Tuning a minibinder against a DUF370 domain-containing protein

The surface this binder covers is a largely hydrophobic patch of strands and neighboring helices, with charged residues around its rim. It belongs to a DUF370 domain-containing protein from Schwartzia succinivorans. All structures and binding effects here are computed, not measured.

The target sequence, possibly one domain of the protein: MFLHIGGDYSVAFADILSIHDYEKTVKNAANRDFLEKRRESIIDISDSEPKSIIVTPDKLYISAISTLTLKGRMEKWMK

The starting 68-residue binder: DNNALGPELMDELIELTKIFRKHRDKMSKKEKKKIIKKMLKIVEEMEKNSKDIPSAARFYLRKLLKQQ

Co-folded model of the target and the binder:
């Protein structure tokens, strides 16, 4: 089971720890510090306005696909 | 504003997931259950504090726990 997260990128459902709204995440200084600490693990695949952050154990993906859309895709496959 | 017990719990969840993936073949059934339950507790706590945490992590951790 793989989630398409933009462009040519897909991530295994089993690797997805969480999905967050981009704007809400970057408004909080502790979240920005978390992202800065892990900047070398960030893969920015947003071609337009970033809308979501997908967290896996090894990488953080920034996607232009909304959290609502991504969660709907995952729920379709889990139910 | 509140994604977001996020950074401390997320750091712990990432670390535990890496430990589990690296060492699972050498862990006892009891040790595997213990670490999986700890990861589940973190996910559940994050879900209490944020609508943005997806249920996929909880789903897969519960499935993994049943397999132990």
């Amino acid at each position: 089971m793989f989630l398409h997260i933009g462009g040519d990128y897909s991530v295994a459902f089993a690797d997805i720890l969480s999905i967050h709204d981009y704007e809400k995440t970057v408004k909080n200084a502790a979240n920005r510090d978390f992202l800065e600490k892990r900047r070398e693990s960030i893969i920015d695949i947003s071609d337009s306005e970033p809308k979501s952050i997908i967290v896996t154990p090894d990488k953080l993906y920034i996607s232009a696909i909304s959290t609502l859309t991504l969660k709907g895709r995952m729920e379709k496959w889990m139910k | 504003d509140n994604n977001a017990l996020g950074p401390e719990l997320m750091d712990e969840l990432i670390e535990l997931t890496k430990i589990f993936r690296k060492h699972r073949d050498k862990m006892s059934k009891k040790e595997k259950k213990k670490i999986i339950k700890k990861m589940l507790k973190i996910v559940e706590e994050m879900e209490k504090n944020s609508k943005d945490i997806p249920s996929a992590a909880r789903f897969y951790l519960r499935k993994l726990l049943k397999q132990q």

The binder's first helix lays M10, L13 and I14 across target L17, F34, V55 and P57, flanked by salt bridges from binder D11 and R21. A binder loop crosses target S18 to H20, and the third helix reaches target F13, M74 and M78. Each mutant is made from and compared with the reference, meaning the best design so far.

When introduced together, I14T, R21F and A57E are predicted to impair binding severely. No reliable pose emerges, so the new contacts are unknown. The old side chains covered target F34 and P57, paired with target D15 and rested on target L17, respectively. Disturbing all that at once may be too much, and the starting design remains the reference.

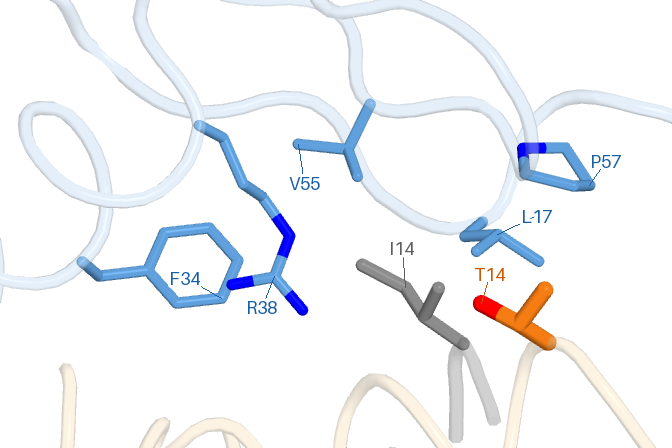
I14T near target L17, F34, V55 and P57, with the old side chain gray, the new one orange and target residues blue. These views use one predicted model apiece and draw its polar contacts as dashes; a bond that most other predictions lack is treated as absent in the text.

K51P is expected to leave binding as is. Lysine and proline both merely graze target K71 from the binder's loop, which suggests this side chain contributes little. The replacement is not kept.

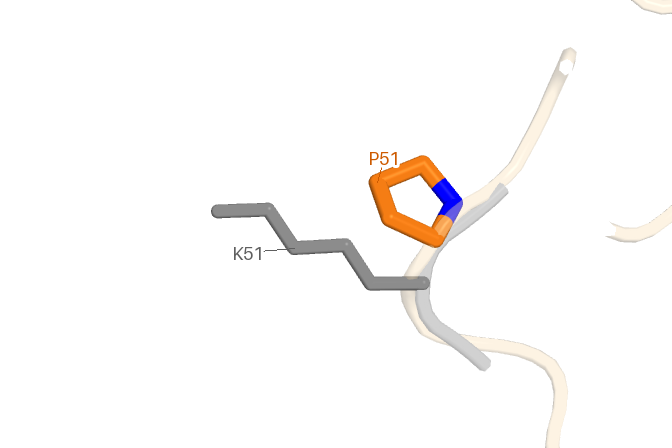
K51P, with no target residue near enough to draw.

If we introduce N3L, R21Y and A57E, the prediction is looser binding, so the reference stays. Binder Y21 loses arginine's salt bridge to target D15 and its hydrogen bond to the target A14 backbone. Binder E57 still meets target L17, putting a charge against a hydrophobic side chain. Either could be costly.

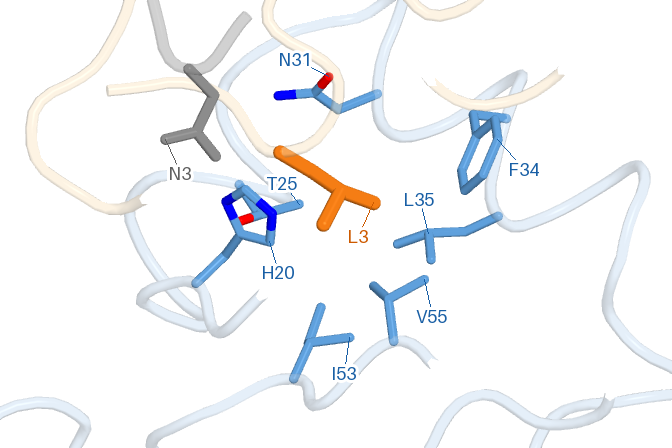
N3L, with the old binder laid onto the new pose, near target T25, N31 and F34.

In this binder, A4V, I14R and Y60K greatly impair predicted binding and are discarded. Binder R14 gains backbone hydrogen bonds but leaves target F34 and brings a positive charge near target R38. Binder K60 bonds to the target A14 backbone but gives up the ring's packing on target F13. The new polar contacts apparently cannot repay the lost hydrophobic ones.

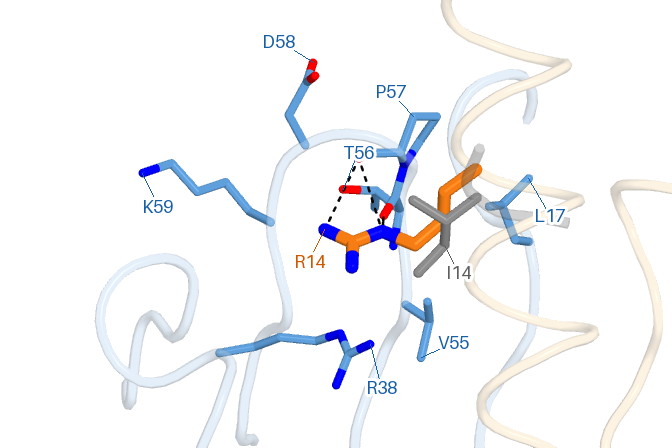
I14R among target L17, R38, T56 and P57.

N3G, R21N and Y60H are expected to leave binding about the same, and are not carried forward. The salt bridge to target D15 disappears, while the binder G3 backbone bonds to target T25 and N31, and binder H60 keeps a ring against target F13 and A14. Either the bridge is dispensable or the gains offset it.

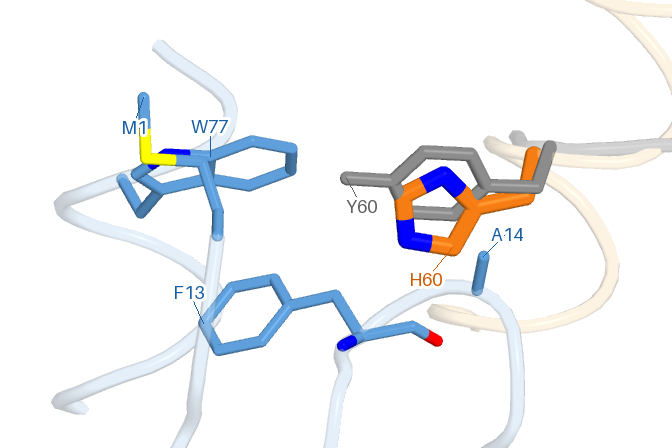
Y60H beside target F13, A14 and W77.

With A57I, what we see is steady predicted binding and no change of reference. Isoleucine rests on target L17 just as alanine does, so there seems to be room for a larger hydrophobic group but no net reward.

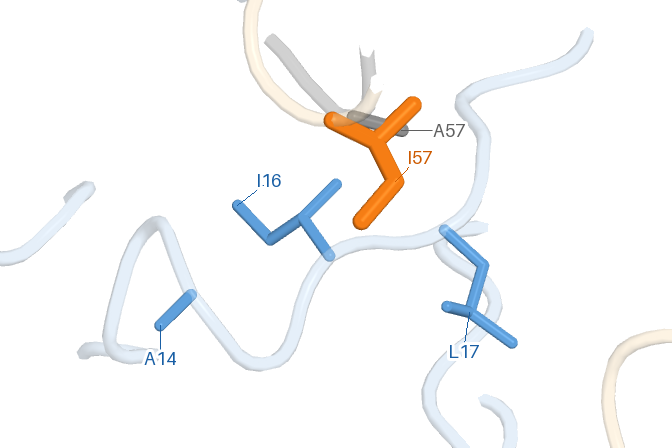
A57I beside target A14, I16 and L17.

When introduced alone, N3E has no appreciable effect on computed binding and is set aside. Asparagine skims target K24 and N31, and glutamate skims target N28, as one might expect of a peripheral position.

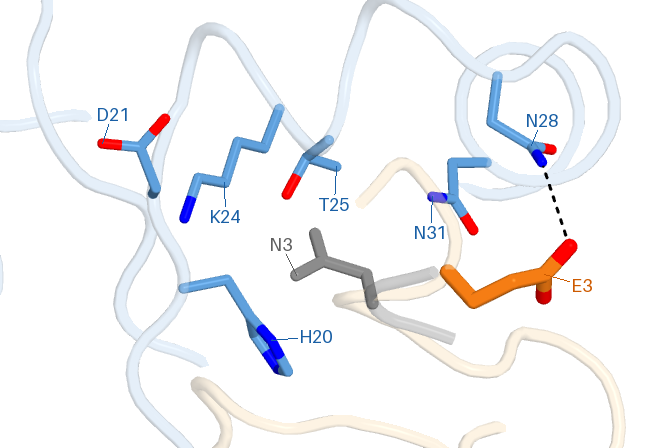
N3E near target K24, N28 and N31.

A56S is expected to leave binding unchanged. The small side chain trades target M74 for target M78, plausibly an even exchange between methionines, and the reference keeps alanine.

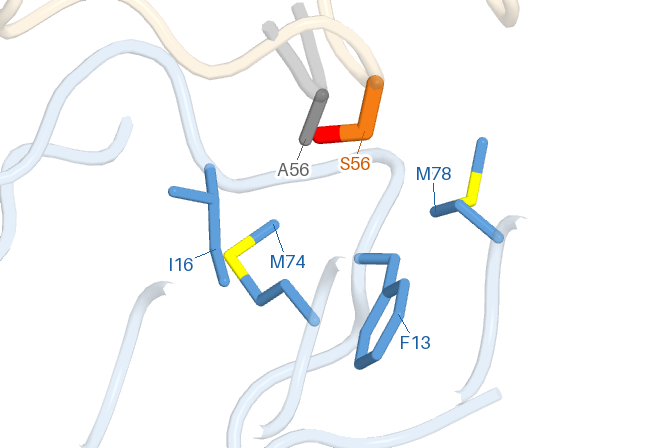
A56S beside target F13, M74 and M78.

If we introduce Y60F, modelled binding holds steady. Phenylalanine covers target F13 and A14 as tyrosine does, suggesting that the ring matters more than the hydroxyl. Tyrosine stays.

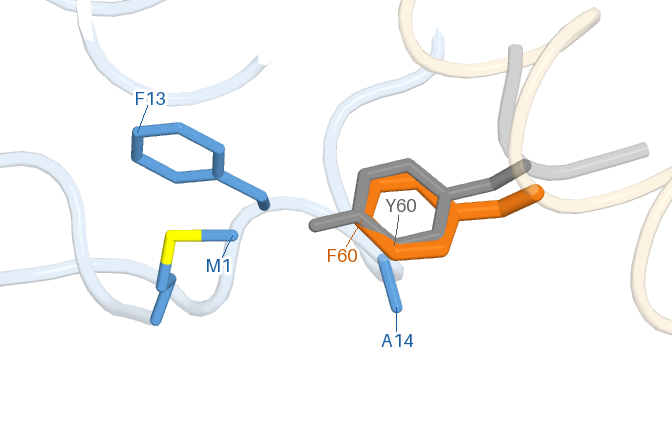
Y60F beside target M1, F13 and A14.

Together, D11I, K18V and A56L impair predicted binding and are dropped. Binder I11 still touches target F34 but cannot form aspartate's salt bridges to target K37 and R38. Binder V18 removes a like charge near target R38 but nearly lets go of target P57, while binder L56 moves from target M74 to F13 and M78. The lost charge pairing is a plausible cause, though it is not isolated.

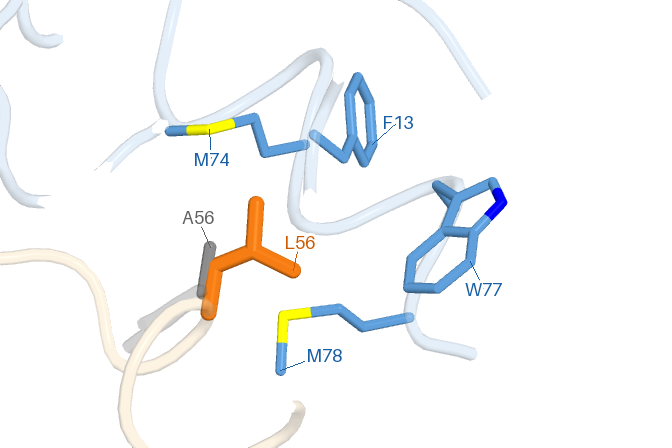
A56L among target F13, M74, W77 and M78.

A4Q is expected to make little difference to binding and is not retained. Where alanine only brushes target N31, glutamine lies against target K24 and its backbone bonds to target H20. Binder P54 meanwhile loses target I19, which may cancel the gain.

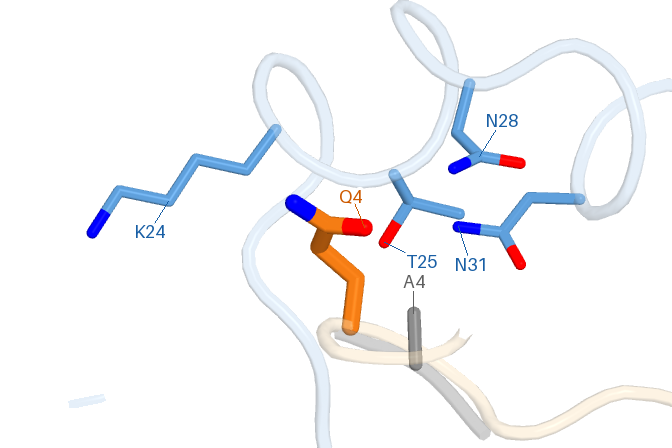
A4Q near target K24, T25, N28 and N31.

If we introduce M10L, D11E and I53V, we see tighter predicted binding, and this mutant becomes the reference. Binder L10 keeps methionine's contacts with target F34 and V55, and binder E11 keeps the salt bridges to target K37 and R38. Binder V53 comes off target H20 and only grazes target L17. These conservative replacements may refine the fit while preserving the chemistry, but none can be credited alone.

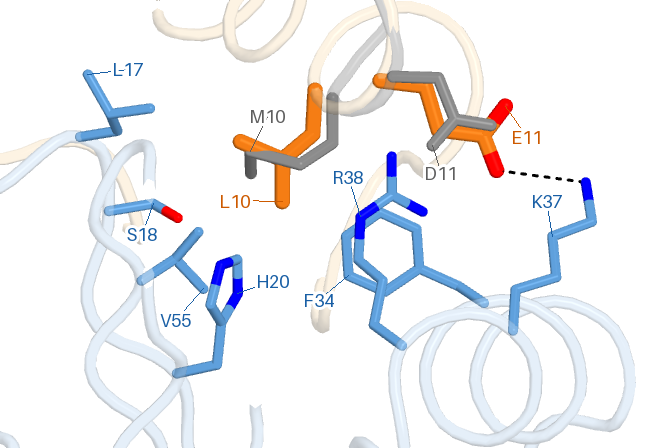
M10L and D11E with target F34, K37, R38 and V55.

Placed in this new reference, D52W, F59W and Y60K are predicted to impair binding and are not adopted. Binder D52 pairs backbone to backbone with target I19, hydrogen bonds to target H20 and forms a salt bridge with target K71. Tryptophan exchanges those polar links for packing on target I19, K71 and M74. Binder W59 loses target M78, and binder K60 again gives up the ring contacts. New contacts near the binder's N terminus seem not to compensate.

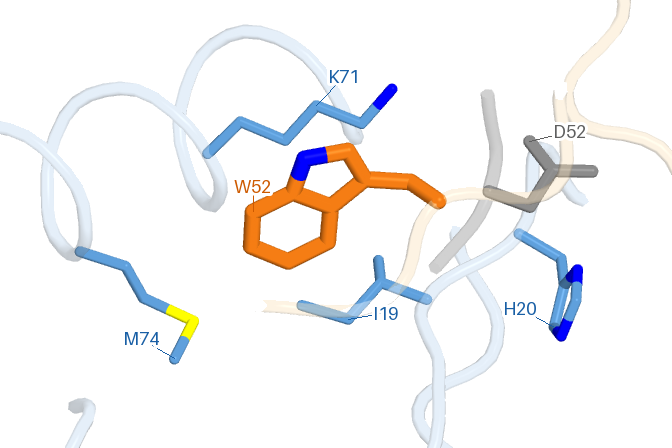
D52W among target I19, H20, K71 and M74.

P7Q is expected to improve binding, and it joins the reference. The contacts do not readily explain this: proline sits on target A30 and F34, whereas glutamine finds no lasting partner in this model. Elsewhere, binder R21 regains target P57 and binder D52 loses its bridge to target K71. Perhaps removing proline lets the first helix settle more favorably.

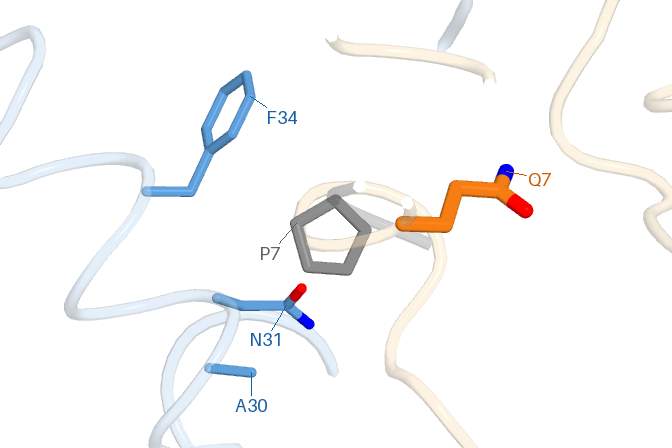
P7Q near target A30, N31 and F34.

With P54L, the prediction is much looser binding, so proline stays. It nestles against target M74, while leucine hardly reaches target L17 and S18. The binder shifts, and the backbone bonds from binder K51 to target K71 and from binder D52 to target I19 break. Proline's rigid ring probably holds the loop in shape for those bonds.

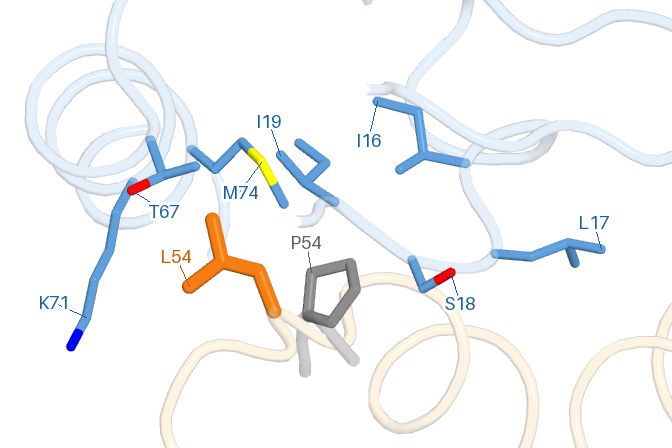
P54L among target L17, S18, I19 and M74.

When combined, P54L, A56V and F59Y sharply impair modelled binding, leaving the reference unchanged. Binder V56 adds target F13 and M74 to its contacts and binder Y59 keeps target M78, yet the pose moves again and the backbone pairing with target I19 is lost. Since P54L does similar damage alone, this says little about its companions.

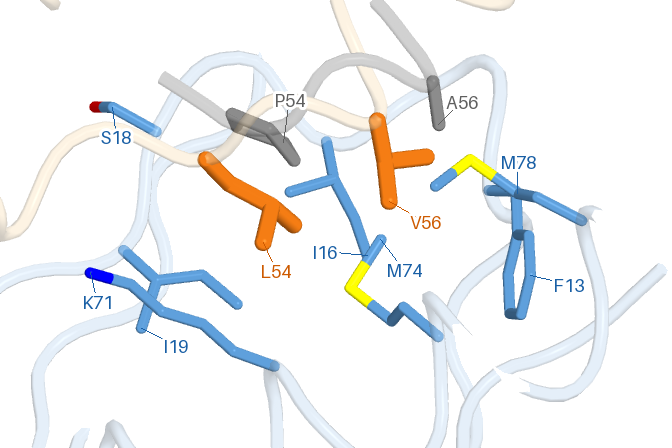
P54L and A56V with target F13, I19, M74 and M78.

The binder replacements I19Y, K32R and F59Y are expected to improve binding, and all are carried forward. Binder positions 19 and 32 make no persistent target contact before or after, and Y59 lies on target M78 as phenylalanine does. The contacts leave the gain unexplained, but tyrosine at 59 looks acceptable with the loop proline in place.

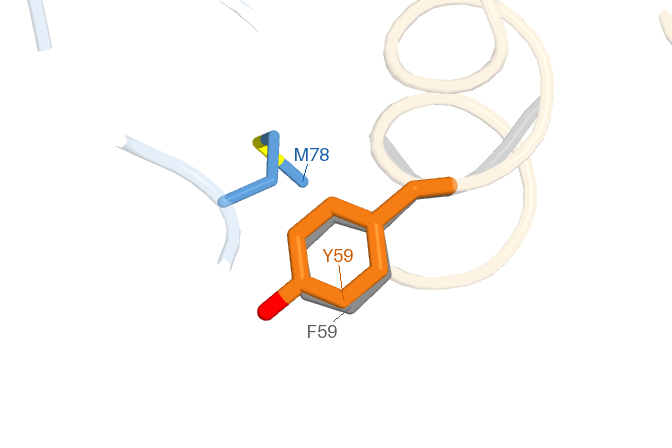
F59Y beside target M78.

If we introduce L5R, we get tighter predicted binding and a new reference. Neither side chain holds a steady contact with the target in this comparison, so any reason is speculative. Arginine may simply suit an exposed position better than leucine.

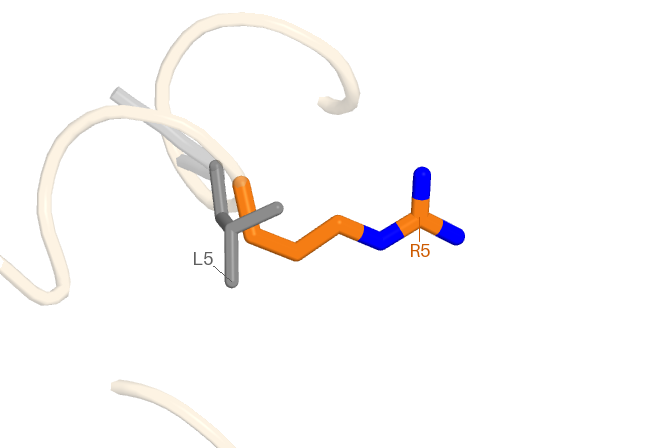
L5R, with no target residue close enough to show.

The best design overall carries L5R, P7Q, M10L, D11E, I19Y, K32R, I53V and F59Y, and is predicted to bind far better than the start, with a confidently modelled interface.

Its sequence: DNNARGQELLEELIELTKYFRKHRDKMSKKERKKIIKKMLKIVEEMEKNSKDVPSAARYYLRKLLKQQ

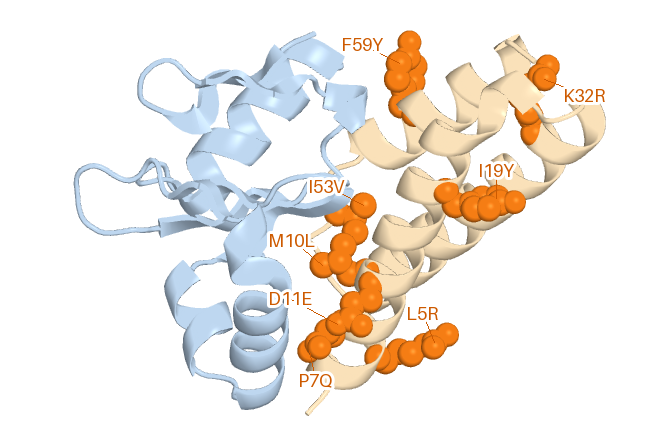
The final complex, with the target pale blue, the binder pale orange and side chains that differ from the start as orange spheres.

The predictions favor a first helix with aliphatic side chains at binder positions 10, 13 and 14, covering target L17, F34, V55 and P57. Glutamine is preferred to proline at binder position 7, and in the final model it does reach target A30 and F34. An acidic side chain near target K37 and R38 also seems welcome, although the final salt bridge to R38 comes from binder E15, with binder E11 resting on target F34. Binder R21 pairs with target D15, but that link appears negotiable.

In the binder's loop, the clearest predicted preference is proline at 54, which seems to support the backbone pairing of binder D52 with target I19. On the third helix, the favored pattern is a small residue at 56 and tyrosine or phenylalanine at 59 against target M78, plus a ring at 60 against target F13 and A14.

Above all, the predictions argue against leucine at binder position 54. With less certainty, because these replacements come only in combinations, they also disfavor polar or charged residues at 14, glutamate at 57, lysine at 60, tryptophan at 52 or 59, and loss of the acid at 11.